Q: What surface does the binder cover on this target, a MarR family transcriptional regulator from Oscillospiraceae?

The target's sequence: MPCSQQINHFLTAIFQNILSVEEGFVHNALKDRRVTITEIHILDQIGPEGARRMGDVAESLGVTLPTLTASAERLCRKGLAVKARDGVDRRVVNISLTAAGKEVCRLHSEFHQRLVARVTQGLEPGDLPAFTRLLEQVNGFFEELAAEGGALLG

The starting minibinder: MTTLERLKKLKAEAQELFDKRDKQLREEHQENLKKNPDDPQAKDEFFLSPMAKLTHPHSIFQLLLDVLIEQAEAQ

Predicted complex (target, then binder):
Amino acid sequence: MPCSQQINHFLTAIFQNILSVEEGFVHNALKDRRVTITEIHILDQIGPEGARRMGDVAESLGVTLPTLTASAERLCRKGLAVKARDGVDRRVVNISLTAAGKEVCRLHSEFHQRLVARVTQGLEPGDLPAFTRLLEQVNGFFEELAAEGGALLG
Amino acid sequence: MTTLERLKKLKAEAQELFDKRDKQLREEHQENLKKNPDDPQAKDEFFLSPMAKLTHPHSIFQLLLDVLIEQAEAQ
């Protein structure tokens, strides 16, 4: 019993730390820009390297082009992205990050890197088999829930 | 199976679970748009918000597994 309670507390603490650290880290660094989690995800899919076609970004996100267009317009108004028609094919609209948009992506990546570094801090090679088995059990439980399609805890 | 083999299998299984959930969310979104075609919040907030909530934890988990795989390979 105490071991299962300790594991439950660790999982709960991980989710709480993800929420509170990400919120604080990204918000403190963004100054005057309010950026939602959804908008960060879109910026990540655009990526820091040059322009991408809007259609390609929509496909990467799994949304229709009209759905992405509405979100992209908000990002442009916030100064995080820029839309432009392609110089060769006028029917194509490209999107790229501004310097501010690239900074959001950098901060988001830094948050993930720091979180993983903290979680793995002090992990000894001899601990890997037990830690791996724990992760397998947690993932297996989520697989069972997903296979039930939300029928859940009958 | 070795620890390395278990970690690689876990990485693949976790990716498959994410992909299945992503597909499910996209299907649910299409059904909601069908029922509420004129609701702009349903278009944006419902679809992209659930996806963003899954993407961040998944990315962290995949990065964690990459670190553990590198540790196992060093042995």
């Amino acid at each position: 019993m105490p071991c299962s309670q300790q594991i439950n507390h660790f999982l709960t603490a991980i989710f709480q730390n993800i929420l509170s650290v990400e919120e604080g880290f990204v918000h403190n660094a963004l100054k005057d820009r309010r950026v939602t989690i959804t908008e960060i995800h879109i910026l990540d899919q655009i990526g820091p390297e040059g322009a991408r076609r809007m259609g390609d970004v929509a496909e990467s996100l799994g949304v229709t082009l009209p759905t992405l267009t509405a979100s992209a317009e908000r990002l442009c108004r916030k100064g995080l992205a820029v839309k432009a028609r392609d110089g060769v094919d006028r029917r194509v609209v490209n999107i790229s990050l501004t310097a501010a948009g690239k900074e959001v992506c950098r901060l988001h990546s830094e948050f993930h890197q720091r979180l993983v570094a903290r979680v793995t801090q002090g992990l000894e090679p001899g601990d890997l088999p037990a830690f791996t088995r724990l992760l397998e059990q947690v993932n297996g439980f989520f697989e069972e829930l997903a296979a039930e399609g939300g029928a859940l805890l009958g | 199976m070795t620890t390395l083999e278990r970690l690689k299998k876990l990485k693949a299984e976790a990716q498959e679970l994410f992909d299945k959930r992503d597909k499910q969310l996209r299907e649910e979104h299409q059904e909601n748009l069908k029922k509420n075609p004129d609701d702009p919040q349903a278009k944006d907030e419902f679809f992209l918000s659930p996806m963003a909530k899954l993407t961040h934890p998944h990315s962290i988990f995949q990065l964690l597994l990459d670190v553990l795989i590198e540790q196992a390979e060093a042995q």

A: Its two helices lie across a mostly helical surface that mixes nonpolar side chains with histidines and acidic residues, and they also reach a short loop. Every structure and binding effect described here is computed, and nothing has been measured. Each step makes a swap in the template, the best binder so far, and is judged against it.

Q: What does Gln71→Trp do?

A: Predicted affinity falls sharply. Gln71, late in the binder's second helix, only grazes the target's Leu123 and Leu128. With tryptophan, no reliable binding pose emerges, perhaps because the large ring lacks room. The template stays.

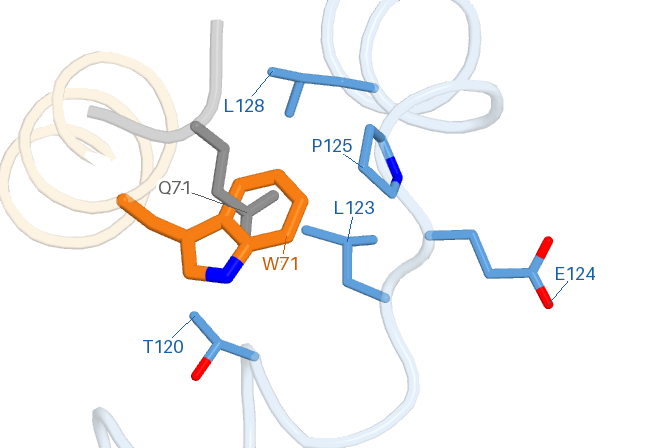
Gln71→Trp near target Leu123 and Leu128, with the old side chain gray, the new one orange and target residues blue. Dashes in these pictures mark polar contacts in a single prediction; a bond that most other predictions lack is treated as absent in the text.

Q: And Thr3→Tyr, at the start of the first helix?

A: It is a much poorer predicted binder and is dropped. The compact threonine rests against target Leu128, while the tyrosine variant has no trustworthy placement. A long aromatic side chain may be too much for this spot.

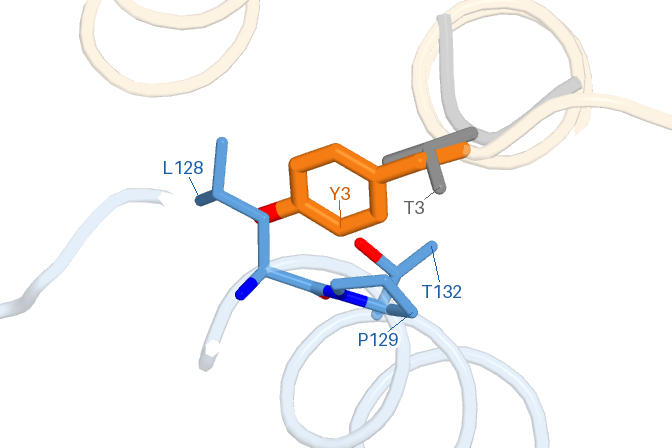
Thr3→Tyr overlaid on the template's pose, near target Leu128, Pro129 and Thr132.

Q: How does Leu7→Phe fare, one turn along?

A: It is far inferior by the score, so leucine stays. Leu7 packs against target Thr132, and with phenylalanine the complex cannot be modelled confidently. Both are nonpolar, which suggests that shape matters here.

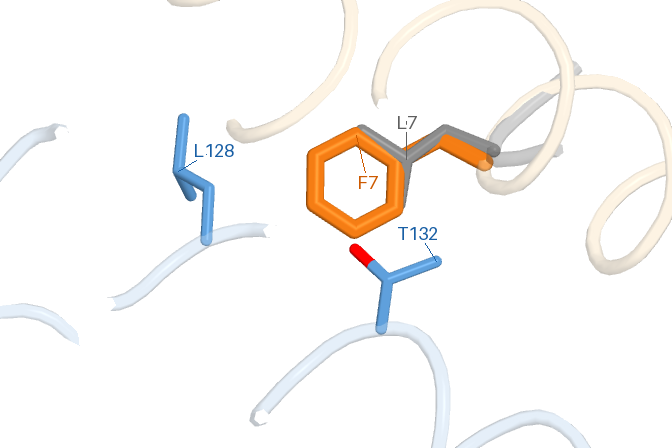
Leu7→Phe overlaid on the template's pose, near target Leu128 and Thr132.

Q: What about Phe61→Glu, in the second helix?

A: Predicted affinity drops steeply, and the swap is discarded. Phe61 lies against target Leu135; the glutamate variant finds no dependable pose. Replacing that nonpolar contact with a charge that prefers water is probably costly.

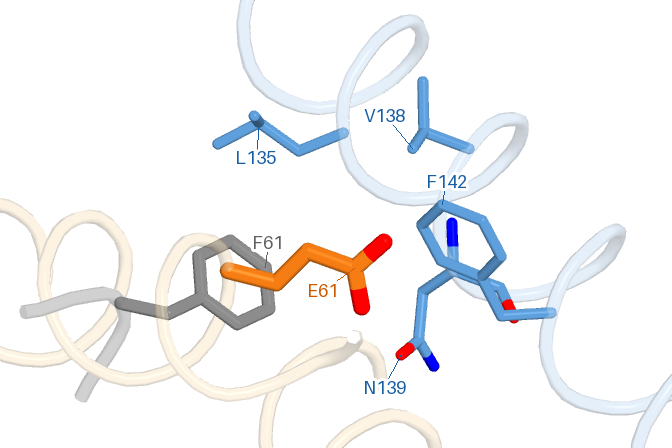
Phe61→Glu overlaid on the template's pose, near target Leu135 and Phe142.

Q: What comes of Ala72→Lys, near the binder's end?

A: The variant is a far poorer predicted binder and is set aside. Ala72 only brushes target Leu128, yet lysine leaves the pose uncertain. Its length or charge may suit this nonpolar neighborhood badly, though such a light contact explains little.

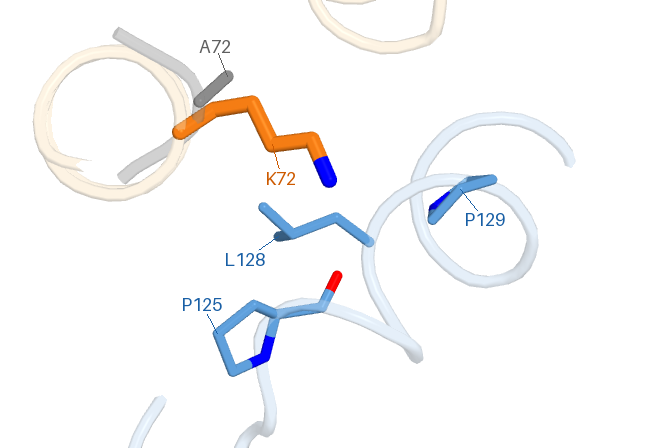
Ala72→Lys overlaid on the template's pose, near target Pro125, Leu128 and Pro129.

Q: How about Leu54→Phe, in the second helix?

A: Predicted affinity rises greatly, and this becomes the template. Neither side chain touches the target consistently, but contacts change elsewhere. Binder Gln41 now meets target Thr67, and binder Asp44 packs against target Val63 and hydrogen-bonds to the backbone of target Thr64. Binder Arg26 leaves target Gly62. The ring may act indirectly, adjusting how the binder sits against the loop.

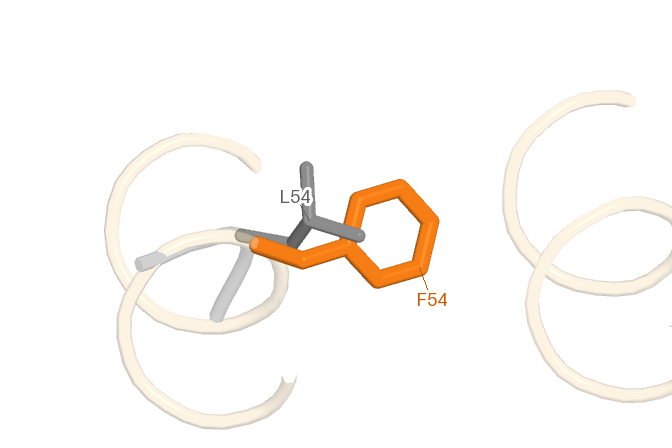
Leu54→Phe, with no target residue near enough to be drawn.

Q: What happens with Leu63→Gln, further along that helix?

A: It is inferior by the score and is not kept. Leucine packs against the target's His112, Gln113 and Val116, whereas glutamine merely skims them. Despite the polar neighbors, a snug nonpolar side chain seems to serve better.

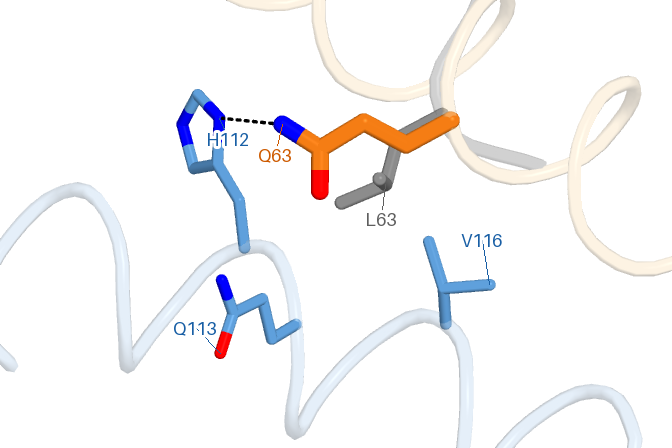
Leu63→Gln beside target His112, Gln113 and Val116.

Q: And Pro57→Ala?

A: This is a better predicted binder and joins Phe54 in the template. Proline grazes target Phe15, and alanine has no persistent contact in this model. Elsewhere, binder Leu48 gains target Ile42, while binder Phe47 loses target Val63. Proline lacks the backbone NH that helices use for hydrogen bonding, so removing it may steady the second helix.

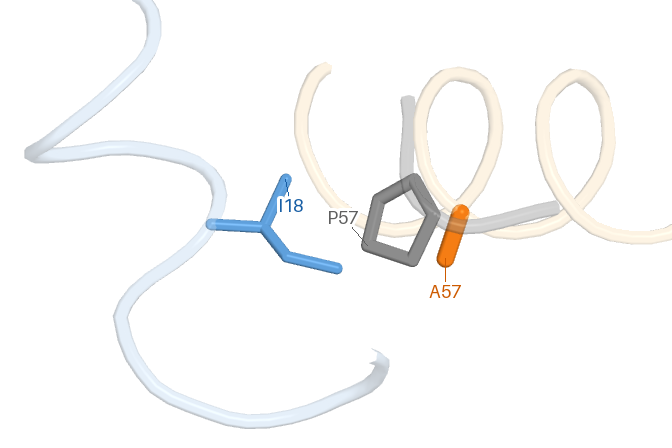
Pro57→Ala near target Ile18.

Q: Back in the first helix, what does Leu10→Gln do?

A: Predicted affinity falls a long way, so Leu10 remains. It nestles against the target's Leu135, Glu136 and Asn139, and glutamine yields no credible pose. A polar amide probably cannot replace that nonpolar packing.

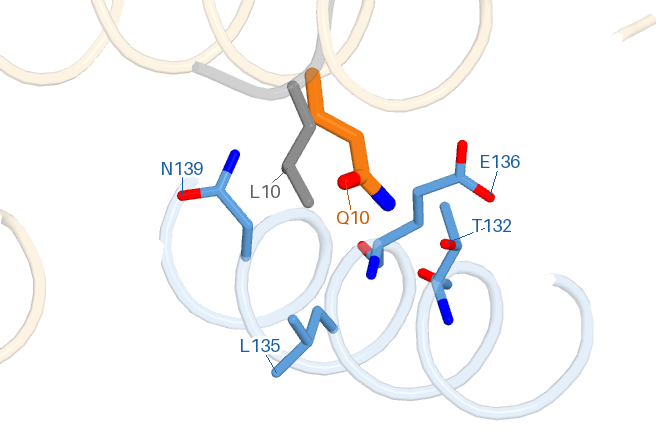
Leu10→Gln overlaid on the template's pose, near target Leu135, Glu136 and Asn139.

Q: How does Thr3→Arg turn out?

A: It is much inferior by the score and is rejected. In place of threonine's contact with target Leu128, there is again no reliable pose. Arginine and tyrosine differ chemically but both reach far, which points to a size limit.

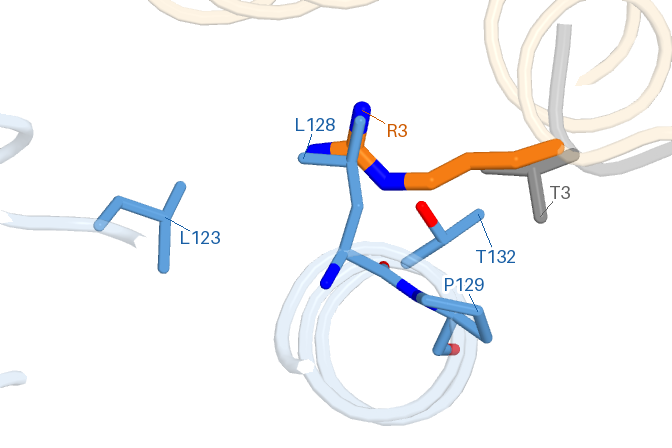
Thr3→Arg overlaid on the template's pose, near target Leu128, Pro129 and Thr132.

Q: What about Leu7→Gln?

A: It makes a far poorer predicted binder, and the template is unchanged. The contact with target Thr132 disappears and the pose shifts. Binder Phe54 reaches target Phe142, and binder Glu13 moves away from the like-charged target Glu143. However, binder Gln30 loses its hydrogen bond to the backbone of target Gly62, and binder Gln41 leaves target Thr67. Taken with the phenylalanine result, this suggests position 7 needs both leucine's shape and its nonpolar character.

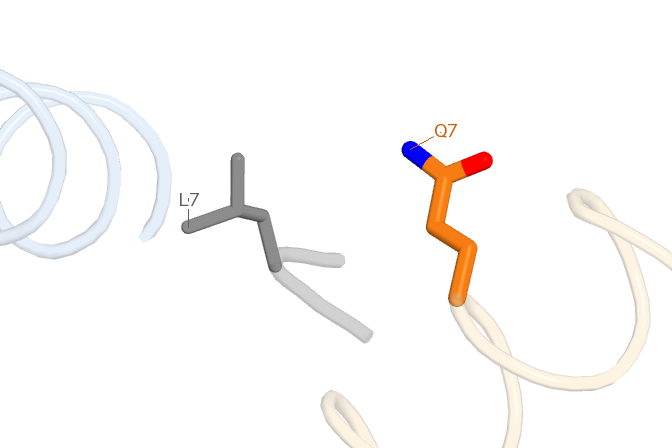
Leu7→Gln, with the old binder overlaid on the new pose and no target residue near enough to be drawn.

Q: What is the effect of Pro50→Gln, in the second helix?

A: It is superior by the score and is carried forward with Phe54 and Ala57. Neither residue has a lasting target contact, so the contacts do not explain the gain. Removing another proline may help the helix.

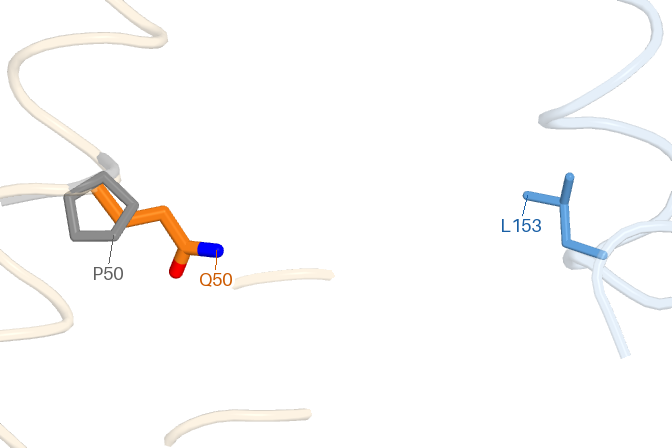
Pro50→Gln near target Leu153.

Q: And Thr3→Ile?

A: Predicted affinity is essentially unchanged, so threonine stays. Isoleucine rests on target Pro129 instead of Leu128. Binder Arg6 shifts its packing from target Glu136 to Thr132, and binder Leu68 loses target Leu128. Like threonine, isoleucine is compact and branches near the backbone, which fits a size limit here.

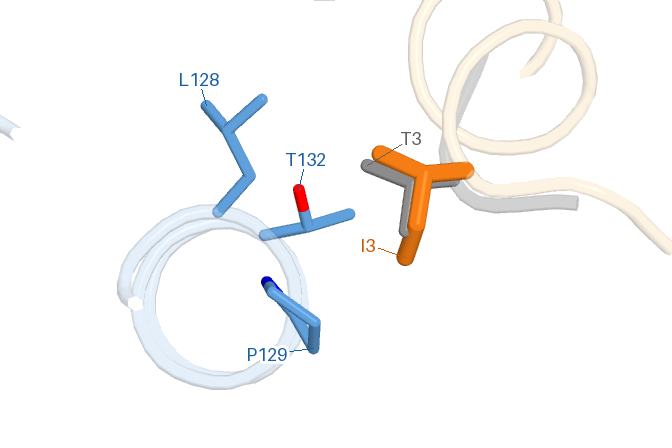
Thr3→Ile near target Leu128, Pro129 and Thr132.

Q: What does Ala57→Gln do?

A: The two are about level by the score, and alanine is retained. In the current template Ala57 packs against target Phe15, and glutamine does likewise. The earlier gain may therefore owe more to losing proline than to alanine itself.

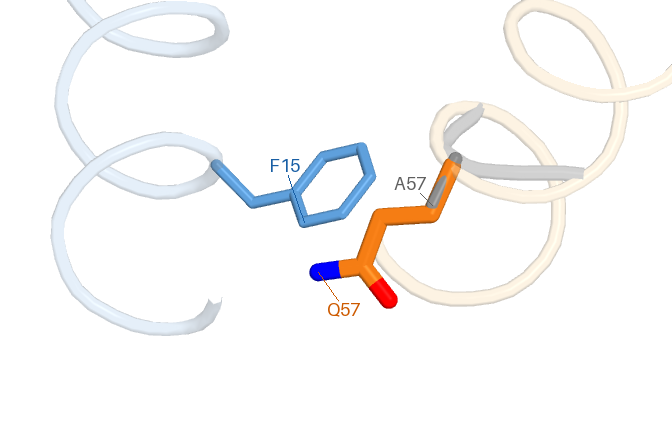
Ala57→Gln beside target Phe15.

Q: How does Leu48→Arg fare, early in the second helix?

A: Predicted affinity falls markedly, and the swap is dropped. Leu48 now sits against the target's Leu61 and Val63. Arginine instead packs against target Ile42 and hydrogen-bonds to target Ser71, but comes close to the positive target Arg74. Binder Leu68 also loses target Leu128. Repulsion and lost packing probably outweigh the new bond.

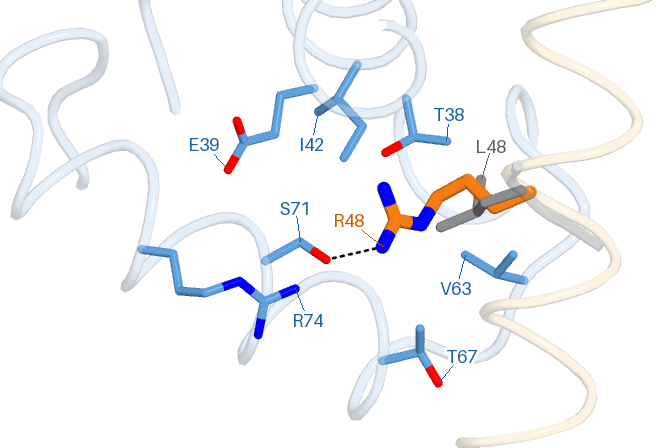
Leu48→Arg among target Ile42, Val63, Ser71 and Arg74.

Q: And Leu48→Met?

A: It is a comparable predicted binder, so leucine stays. Methionine keeps target Val63 and trades target Leu61 for Ile42. Binder Arg6 moves away from target Arg133, and binder Leu68 again loses target Leu128, so that loss alone is unlikely to explain the arginine result. This site appears to accept either uncharged, nonpolar side chain.

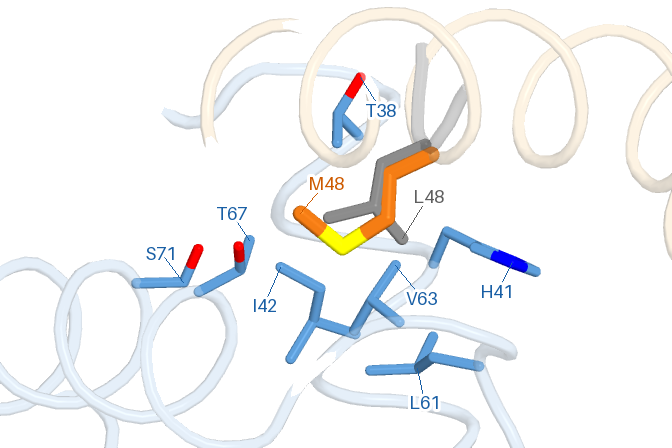
Leu48→Met among target Ile42, Leu61 and Val63.

Q: Which design is best overall?

A: The template carrying Pro50→Gln + Leu54→Phe + Pro57→Ala. It is a far better predicted binder than the starting design, and its interface is modelled with confidence.

Its sequence: MTTLERLKKLKAEAQELFDKRDKQLREEHQENLKKNPDDPQAKDEFFLSQMAKFTHAHSIFQLLLDVLIEQAEAQ

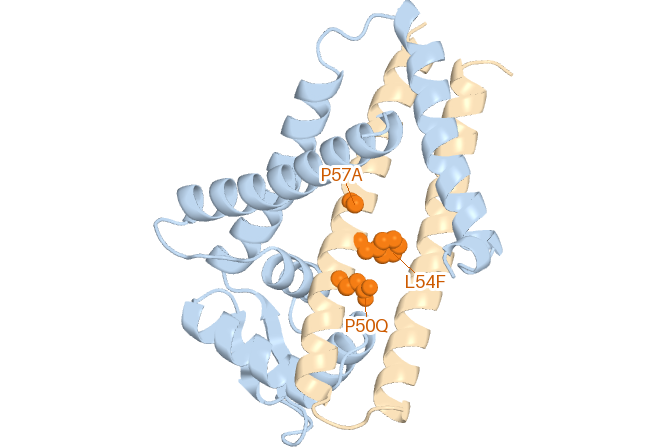
The whole final complex, with the target pale blue, the binder pale orange and the changed side chains as orange spheres.

Q: What does this target want from a binder?

A: The predictions favor well-fitted nonpolar side chains along both helices. In the first, these are Leu7 against target Thr132 and Leu10 against target Leu135, Glu136 and Asn139. In the second, they are Phe61 against target Leu135, Leu63 against target His112, Gln113 and Val116, and leucine or methionine at 48 against target Val63. Position 3 suits compact threonine or isoleucine.

Other modelled contacts go untested by swaps. Binder Ile60, Leu64, Val67 and Leu68 extend the nonpolar face. Binder Arg6 forms a salt bridge with target Glu136, binder His56 hydrogen-bonds to target Glu22 and His112, and binder Asp44 to target Thr64 and Thr67.

The gains come from positions with little direct contact: the predictions prefer phenylalanine at 54, glutamine over proline at 50, and alanine or glutamine over proline at 57. They disfavor glutamine at 7, 10 or 63, glutamate at 61, arginine at 48, and bulky or long side chains at 3, 7, 71 and 72.